# A nanobody against an AraC effector-binding domain

The starting design is a nanobody whose three CDR loops all meet the target, an AraC effector-binding domain-containing protein from Anaerolineae. The structures and outcomes here come from computation and have not been checked by experiment.

Target sequence: MSGTLIKDVQIEKLAPMRVASLAITSESPEHEATEKLIAWARPLGQLDRPFRFFGYDNCQPHPNHKYTTWVTVEPWVRASGDVEIIDFSGGLYATIDCFNVEEISPGWGHLVEWLKASDYQFGEQPSLEEHLNVLGETPRFKLYLSIKP

Starting nanobody: QVQLVESGGGSVQAGGSLRLSCAASGSTSSINVMGWFRQAPGKEREGVAALQVLRGKTYYADSVKGRFTVSLDNAKNTVYLQMNSLKPEDTALYYCAARRFGSSRSRSEERLYYWGQGTQVTVSA

Computed backbone of the complex, before any changes:
């Protein structure tokens, strides 16, 4: 074994969240969306407090691939520039932890296999990638596959 | 690893039809989109049609809307492209492509894809 941690799929309900949202359509939208949203949030003090950071793609092929990032924000924060404010309603998710970037693709595969073997259906909300150390050098992630009964 | 094998290419007169098939094998659970690209001589490769594996939603280039249909047989891990009302400008090498889930650390959309070898479609006037 390569030292990869054994992971269990969990079922979680995400509570509603107020998020700042930035969507990028480009050749490398994931990196660009992350950097730009961080740069936008930092002068507003939103990274100097507990926050959550997410991303998801629109599941479309090039050239229409778009990646959206979210950062949780305080109630007084307003939209500006290309950043929108969204009240995400939450939802039901199957989740798995990823301890490095290399685990992300297999992690999605594991969640999909779990879903096919379950009594759940694929849900209507975006399937999310939570960045648990977005400002640090050691990336950690949690994957959220949208599900419904 | 995912391997993609296309079939169904060939020559047809304008107005005719062809059906392309692409069988996927290997670690297919991480694939979120399957679809078709094409490349004519001297042109850049362009997306033709795609299907989201889990939701079944389809996407088409404007030049093929209403004429081409993409579909998936999940039991066989096979995506199809039904091409009707073919035109000479549809002449190209058609590639099956499978896109895996992206990540915030991806450097390029291109690296998310597995590609087939291509199958030639030739439409004569």

Numbering runs sequentially along each chain, without an antibody scheme. CDR1 and CDR2 straddle the target's Gly109–Glu113 helical stretch and its Cys59–Pro61 loop, with CDR2 also reaching its Phe122. CDR3 touches the target's Trp108, His131 and Phe141 and forms a salt bridge with its Asp57. Each trial is compared with the working design, the best so far.

## CDR3 and the target's helices

Trial 1 makes F101L/R107Q, and predicted binding deteriorates sharply versus the starting design. The binder's Phe101 originally rests against the target's Trp108 and Val112, while Arg107 makes a backbone hydrogen bond to the target's Ser28. The variant has no reliable placement, and either substitution could be responsible.

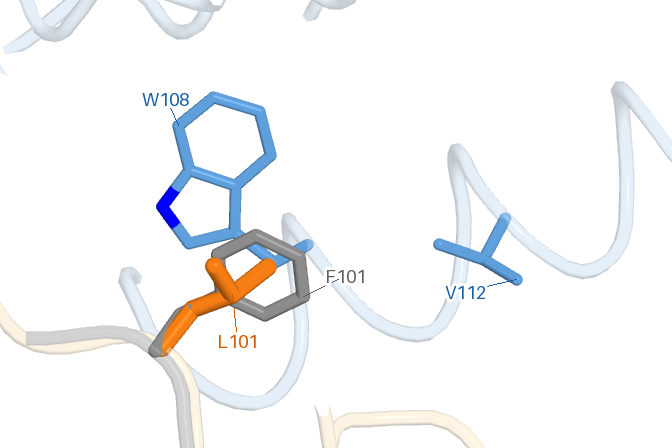
F101L beside the target's Trp108 and Val112, with the old side chain gray, the new one orange and target residues blue. Throughout, dashed lines are the polar contacts of just the one model drawn; the text goes by what most predictions agree on, which may be fewer bonds.

In trial 2, the S106P form is expected to perform on a par with the working design. The binder's Ser106 only grazes the target's Glu30, and proline makes no lasting contact, so there seems little to lose here. The serine stays.

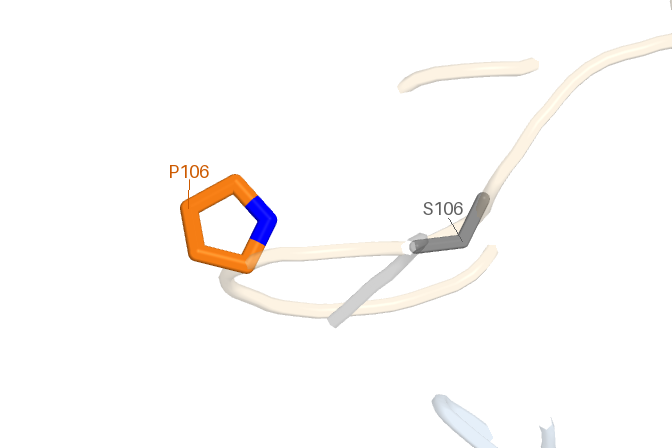
S106P, with the old binder laid onto the new pose and no target residue near enough to draw.

The predicted effect of L54F/F101Y, trial 3, is much weaker binding. The binder's Leu54 normally sits against the target's Val112 and Phe122, next to the patch Phe101 covers. Enlarging both may crowd this surface, but the pose is too uncertain to tell.

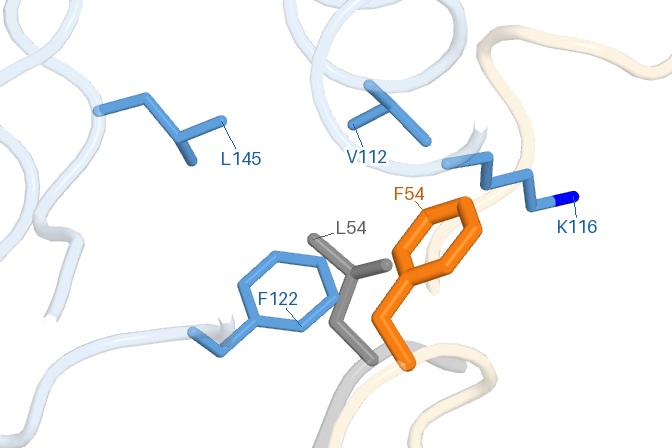
L54F with the target's Val112, Lys116, Phe122 and Leu145.

With F101Y/S104L in trial 4, modelled binding deteriorates. The binder's Tyr101 keeps the target's Trp108 and gains a backbone hydrogen bond to its Ser105, but loses Val112. Leu104 trades serine's hydrogen bonds with the target's Glu129 and His131 for packing against Tyr67, His131 and Phe141. That may be a poor exchange, though the tyrosine could also be the cause.

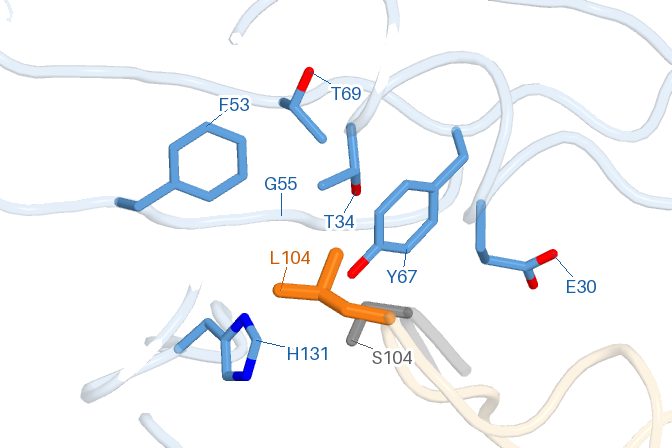
S104L with target residues including Glu30, Thr34, Tyr67 and His131.

In trial 5, the F101G form is predicted to perform far worse than the working design. Glycine removes the ring that lies against the target's Trp108 and Val112, and no dependable pose remains. Since this substitution comes alone, it suggests that binder position 101 is an anchor.

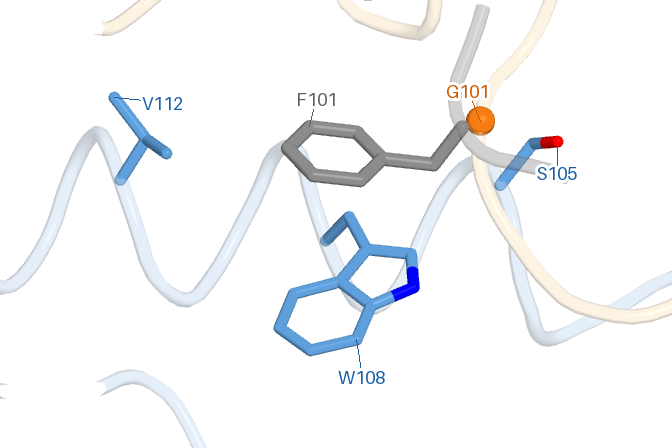
F101G with the target's Ser105, Trp108 and Val112.

S103Y, trial 6, is expected to make binding neither stronger nor weaker. The binder's Ser103 touches only the target's Ile104, whereas tyrosine also reaches Glu30, Tyr67, Val101, His131 and Phe141. The contacts don't explain why so much extra packing brings no gain, and Ser103 is retained.

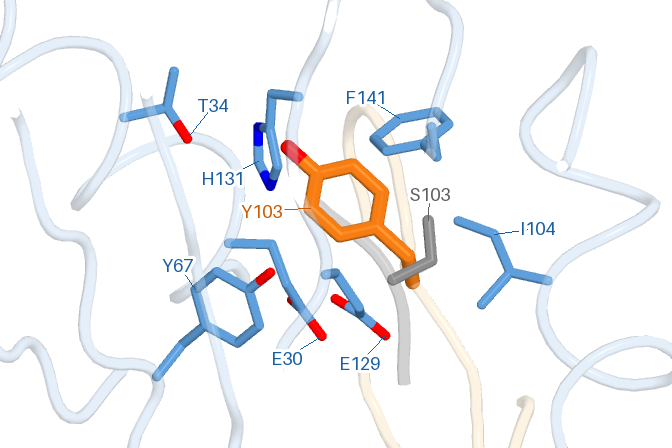
S103Y with target residues including Glu30, Tyr67, Ile104, His131 and Phe141.

## The target's loops and the adjoining helix

Trial 7 makes R55I/E109Y, and predicted binding deteriorates. The binder's Ile55 still meets the target's Phe122 but lacks arginine's hydrogen bonds to the backbone of Gly123 and Gln125. Tyr109 keeps a backbone bond with the target's Glu27, shifts from His65 to Glu27 and His62 for packing, and removes a negative charge near Glu30. Any electrostatic relief seems insufficient to cover the losses.

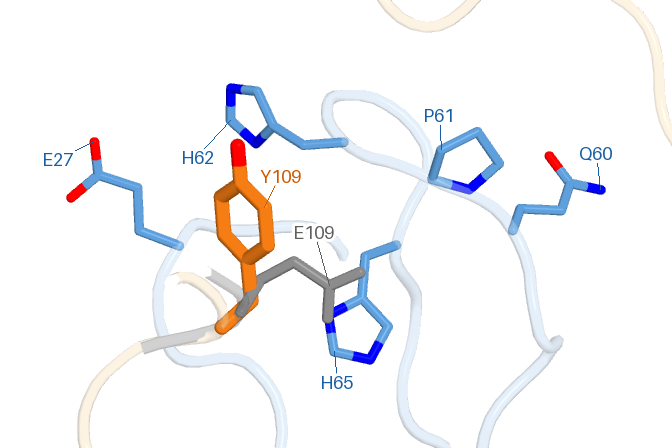
E109Y with the target's Glu27, Gln60, Pro61, His62 and His65.

In trial 8, the R100L/S103A form is expected to perform better, and it becomes the working design. The binder's Arg100 hardly reaches the target's Ser105, while leucine settles against it. Ala103 gives up the target's Ile104 and only brushes Ser105. Elsewhere, the binder's Ser30 and Arg99 gain hydrogen bonds to the target backbone at Ser105 and Gln60, and Asn32 meets Cys59. The loops may be seated better, though neither substitution can take sole credit.

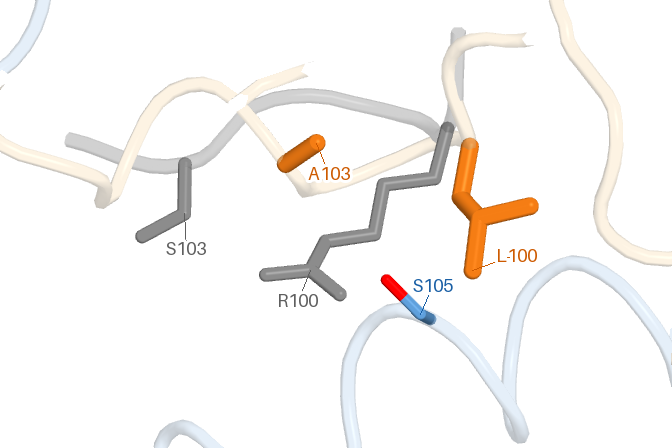
R100L/S103A beside the target's Ser105, with the old binder laid onto the new pose.

The predicted effect of Y59D, trial 9, is weaker binding. The binder's Tyr59 lies against the target's Gln60 and Pro61, but aspartate scarcely reaches Gln60. Aromatic rings stack well on proline, and a short, charged side chain probably cannot replace that surface.

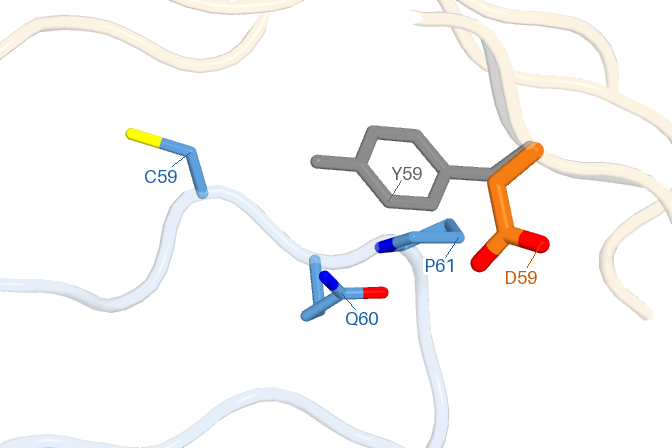
Y59D with the target's Cys59, Gln60 and Pro61.

## CDR3 along the target's helices and strands

With R105W/L112S in trial 10, modelled binding improves, and both substitutions are carried forward. The binder's Arg105 lies against the target's Glu30, Ile104 and Phe141 and forms a salt bridge with Glu129. Tryptophan keeps that packing, adds His31, Tyr67 and Val101, and hydrogen-bonds to Glu129 and, through its backbone, to His31. An indole offers a broad hydrophobic face plus a hydrogen bond donor, which plausibly suits this mixed pocket. Binder position 112 merely loses a faint contact with the target's His65, so tryptophan is the likelier contributor, although it is not tested alone.

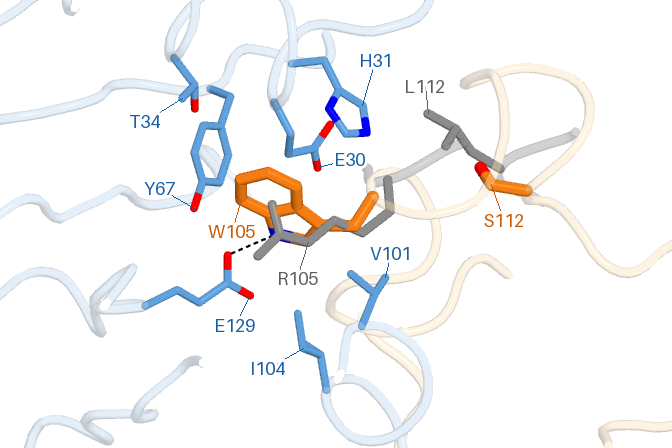
R105W/L112S with target residues including Glu30, His31, Tyr67, Ile104 and Glu129.

In trial 11, the F101W form is predicted to perform better, and it becomes the working design. The binder's Phe101 by now contacts the target's Trp108 and makes a backbone hydrogen bond to Ser105. Tryptophan keeps both and extends to the target's Cys59 and Ser127, while the binder's Leu54 picks up Leu115. The larger ring appears to fill the space between helix and loops more completely.

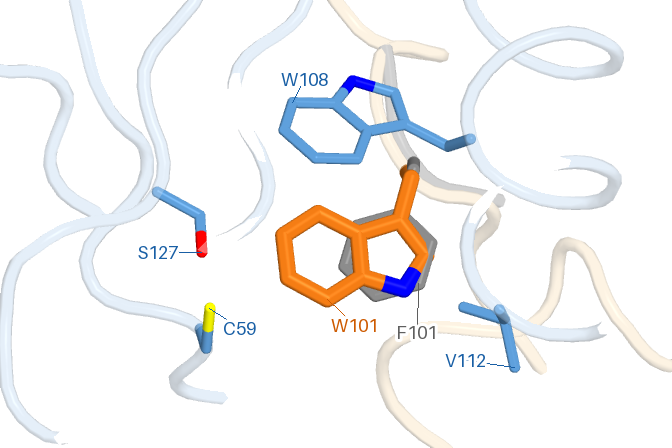
F101W with the target's Cys59, Trp108, Val112 and Ser127.

W101T/E109N, trial 12, is expected to make binding much weaker. The binder's Thr101 retains the target's Trp108 and the bond to Ser105 but falls short of Cys59 and Ser127. Asn109 loses all of glutamate's packing and hydrogen bonds with the target's Glu27 and His65. Two parts of CDR3 give way together, so the cost cannot be divided between them.

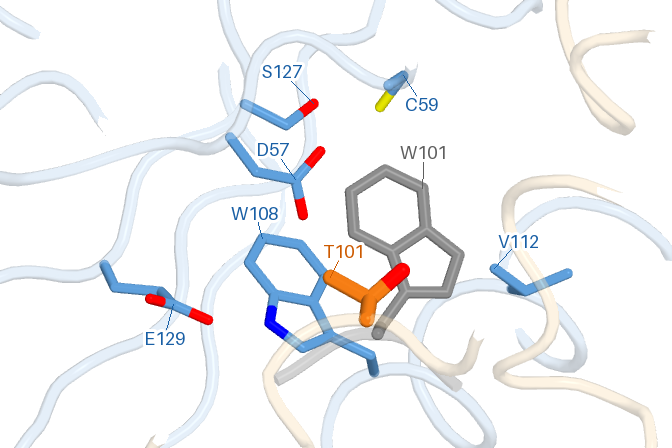
W101T with target residues including Cys59, Trp108, Val112 and Ser127.

Trial 13 makes N32Y/W105H, and predicted binding deteriorates sharply. The binder's Tyr32 keeps asparagine's contact with the target's Cys59 and adds packing and a hydrogen bond with Asp57. His105 preserves the hydrogen bonds to the target's His31 and Glu129 but no longer packs against His31 or Phe141. The smaller ring may underfill the pocket. Tyrosine may also disturb its neighbor, since the binder's Val33 loses the target's Cys59.

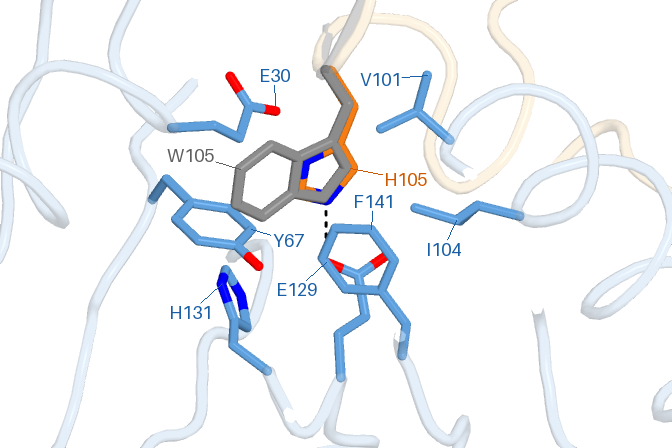
W105H with target residues including Glu30, Tyr67, Ile104, Glu129 and Phe141.

In trial 14, the W105M/Y113S form is expected to perform worse than the working design. The binder's Met105 covers much of the pocket, including the target's Tyr67, Ile104 and Phe141, but makes neither of tryptophan's hydrogen bonds. Ser113 loses tyrosine's packing and hydrogen bond with the target's His62. Either loss could matter, though the histidine and methionine results both fit a pocket that prefers bulk and hydrogen bonding together.

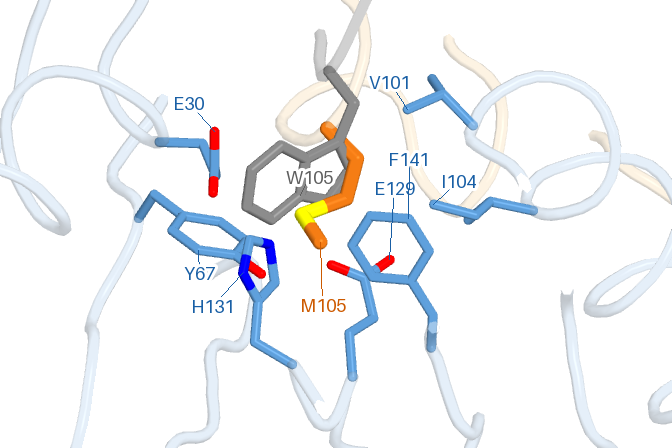
W105M with target residues including Tyr67, Ile104, Glu129, His131 and Phe141.

## Around the target's Cys59 loop and Val112

The computed effect of S29T/W101F, trial 15, is weaker binding. The binder's Thr29 keeps serine's contacts with the target's Gly109 and Glu113, adding packing against Val112 and a hydrogen bond to the Gly109 backbone. Phe101, however, gives up the target's Cys59 and Ser127. This reverses the substitution from trial 11, making it the likelier cause.

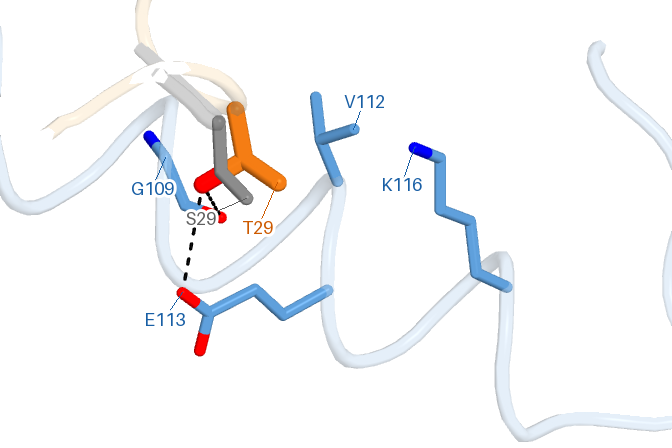
S29T with the target's Gly109, Val112, Glu113 and Lys116.

With Q52F/R99W in trial 16, modelled binding deteriorates greatly. The binder's Phe52 adds the target's Asn58 to glutamine's contact with Cys59. Trp99 lies against the target's Asp57, Cys59 and His65 but forfeits arginine's salt bridge to Asp57 and hydrogen bond to the Gln60 backbone. Covering a carboxylate while removing its partner is probably costly, and two new rings may also crowd the loop.

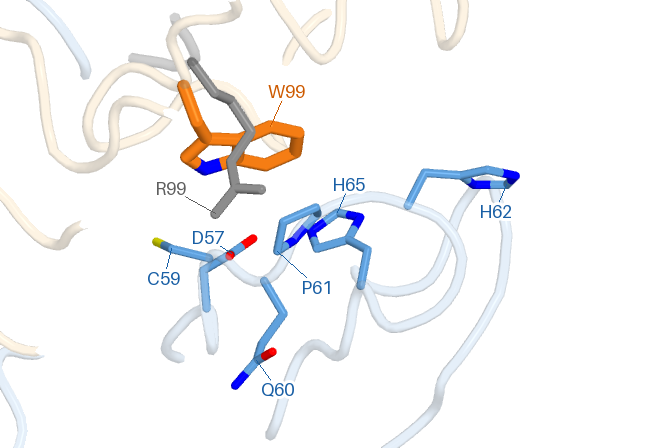
R99W with target residues including Asp57, Cys59, Gln60 and His65.

In trial 17, the Y59N/R107G form is predicted to perform worse than the working design. Like aspartate earlier, the binder's Asn59 loses the target's Pro61 and just skims Gln60. Position 107 has no stable contact before or after, although glycine could loosen CDR3. Since asparagine is neutral, the two results at binder position 59 point more to the missing ring than to charge.

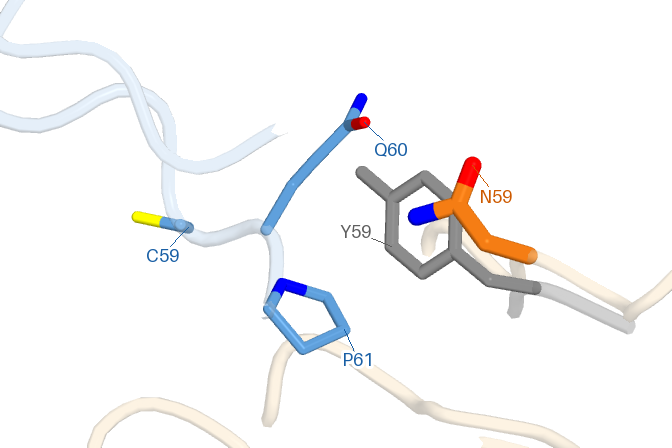
Y59N with the target's Cys59, Gln60 and Pro61.

L54Q, trial 18, is expected to make binding weaker. The binder's Leu54 nestles among the target's Val112, Leu115 and Phe122, whereas glutamine keeps only Phe122. A polar amide seems poorly matched to this hydrophobic patch.

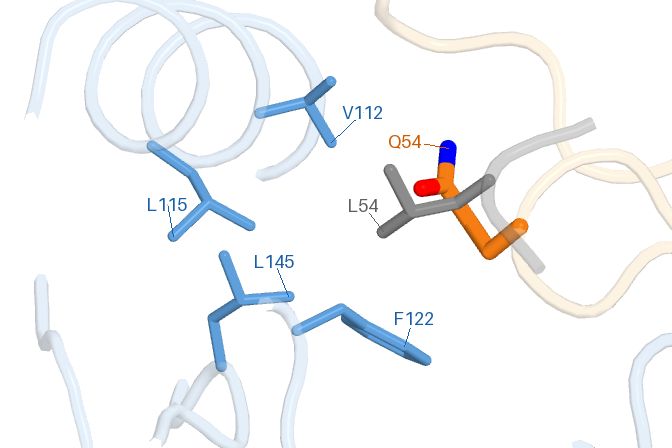
L54Q with the target's Val112, Leu115, Phe122 and Leu145.

## What the target wants from a binder

The best design is the one from trial 11, carrying R100L/F101W/S103A/R105W/L112S. It has a confidently modelled interface and is predicted to bind far better than the starting design.

Final nanobody: QVQLVESGGGSVQAGGSLRLSCAASGSTSSINVMGWFRQAPGKEREGVAALQVLRGKTYYADSVKGRFTVSLDNAKNTVYLQMNSLKPEDTALYYCAARLWGASWSRSEERSYYWGQGTQVTVSA

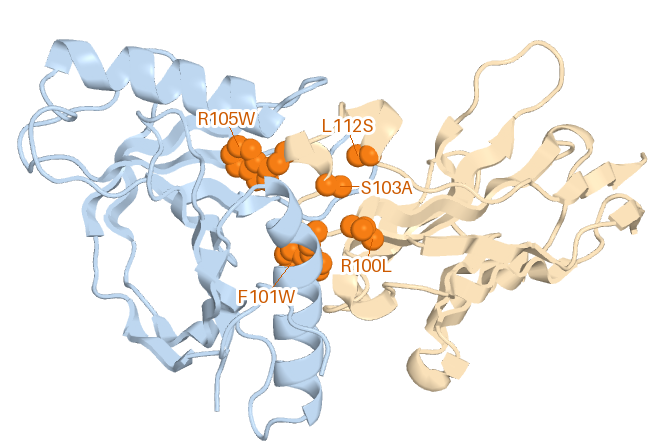
The final complex, with the target pale blue, the binder pale orange and side chains that differ from the start as orange spheres.

The predictions favor two tryptophans in the binder's CDR3. Trp101, the better supported, spans the target's Trp108, Cys59 and Ser127. Trp105 fills the pocket by the target's Tyr67, Ile104 and Phe141 while hydrogen-bonding to Glu129. Around them, the predictions favor a hydrophobic Leu54 against the target's Val112, Leu115 and Phe122, an aromatic Tyr59 over its Pro61, and the pairing of Leu100 with Ala103 near its Ser105.

On evidence from paired substitutions only, they also favor keeping the binder's polar contacts: Arg99 with the target's Asp57, Arg55 with its Gly123 backbone, Ser104 by its His131, Glu109 with its Glu27 and His65, and Tyr113 with its His62.

The changes the predictions disfavor are shrinking either tryptophan, putting small polar residues at binder position 59 or a polar one at 54, and giving up salt bridges or hydrogen bonds for bulk alone. Extra contact does not by itself improve predicted binding, as tyrosine at binder position 103 shows.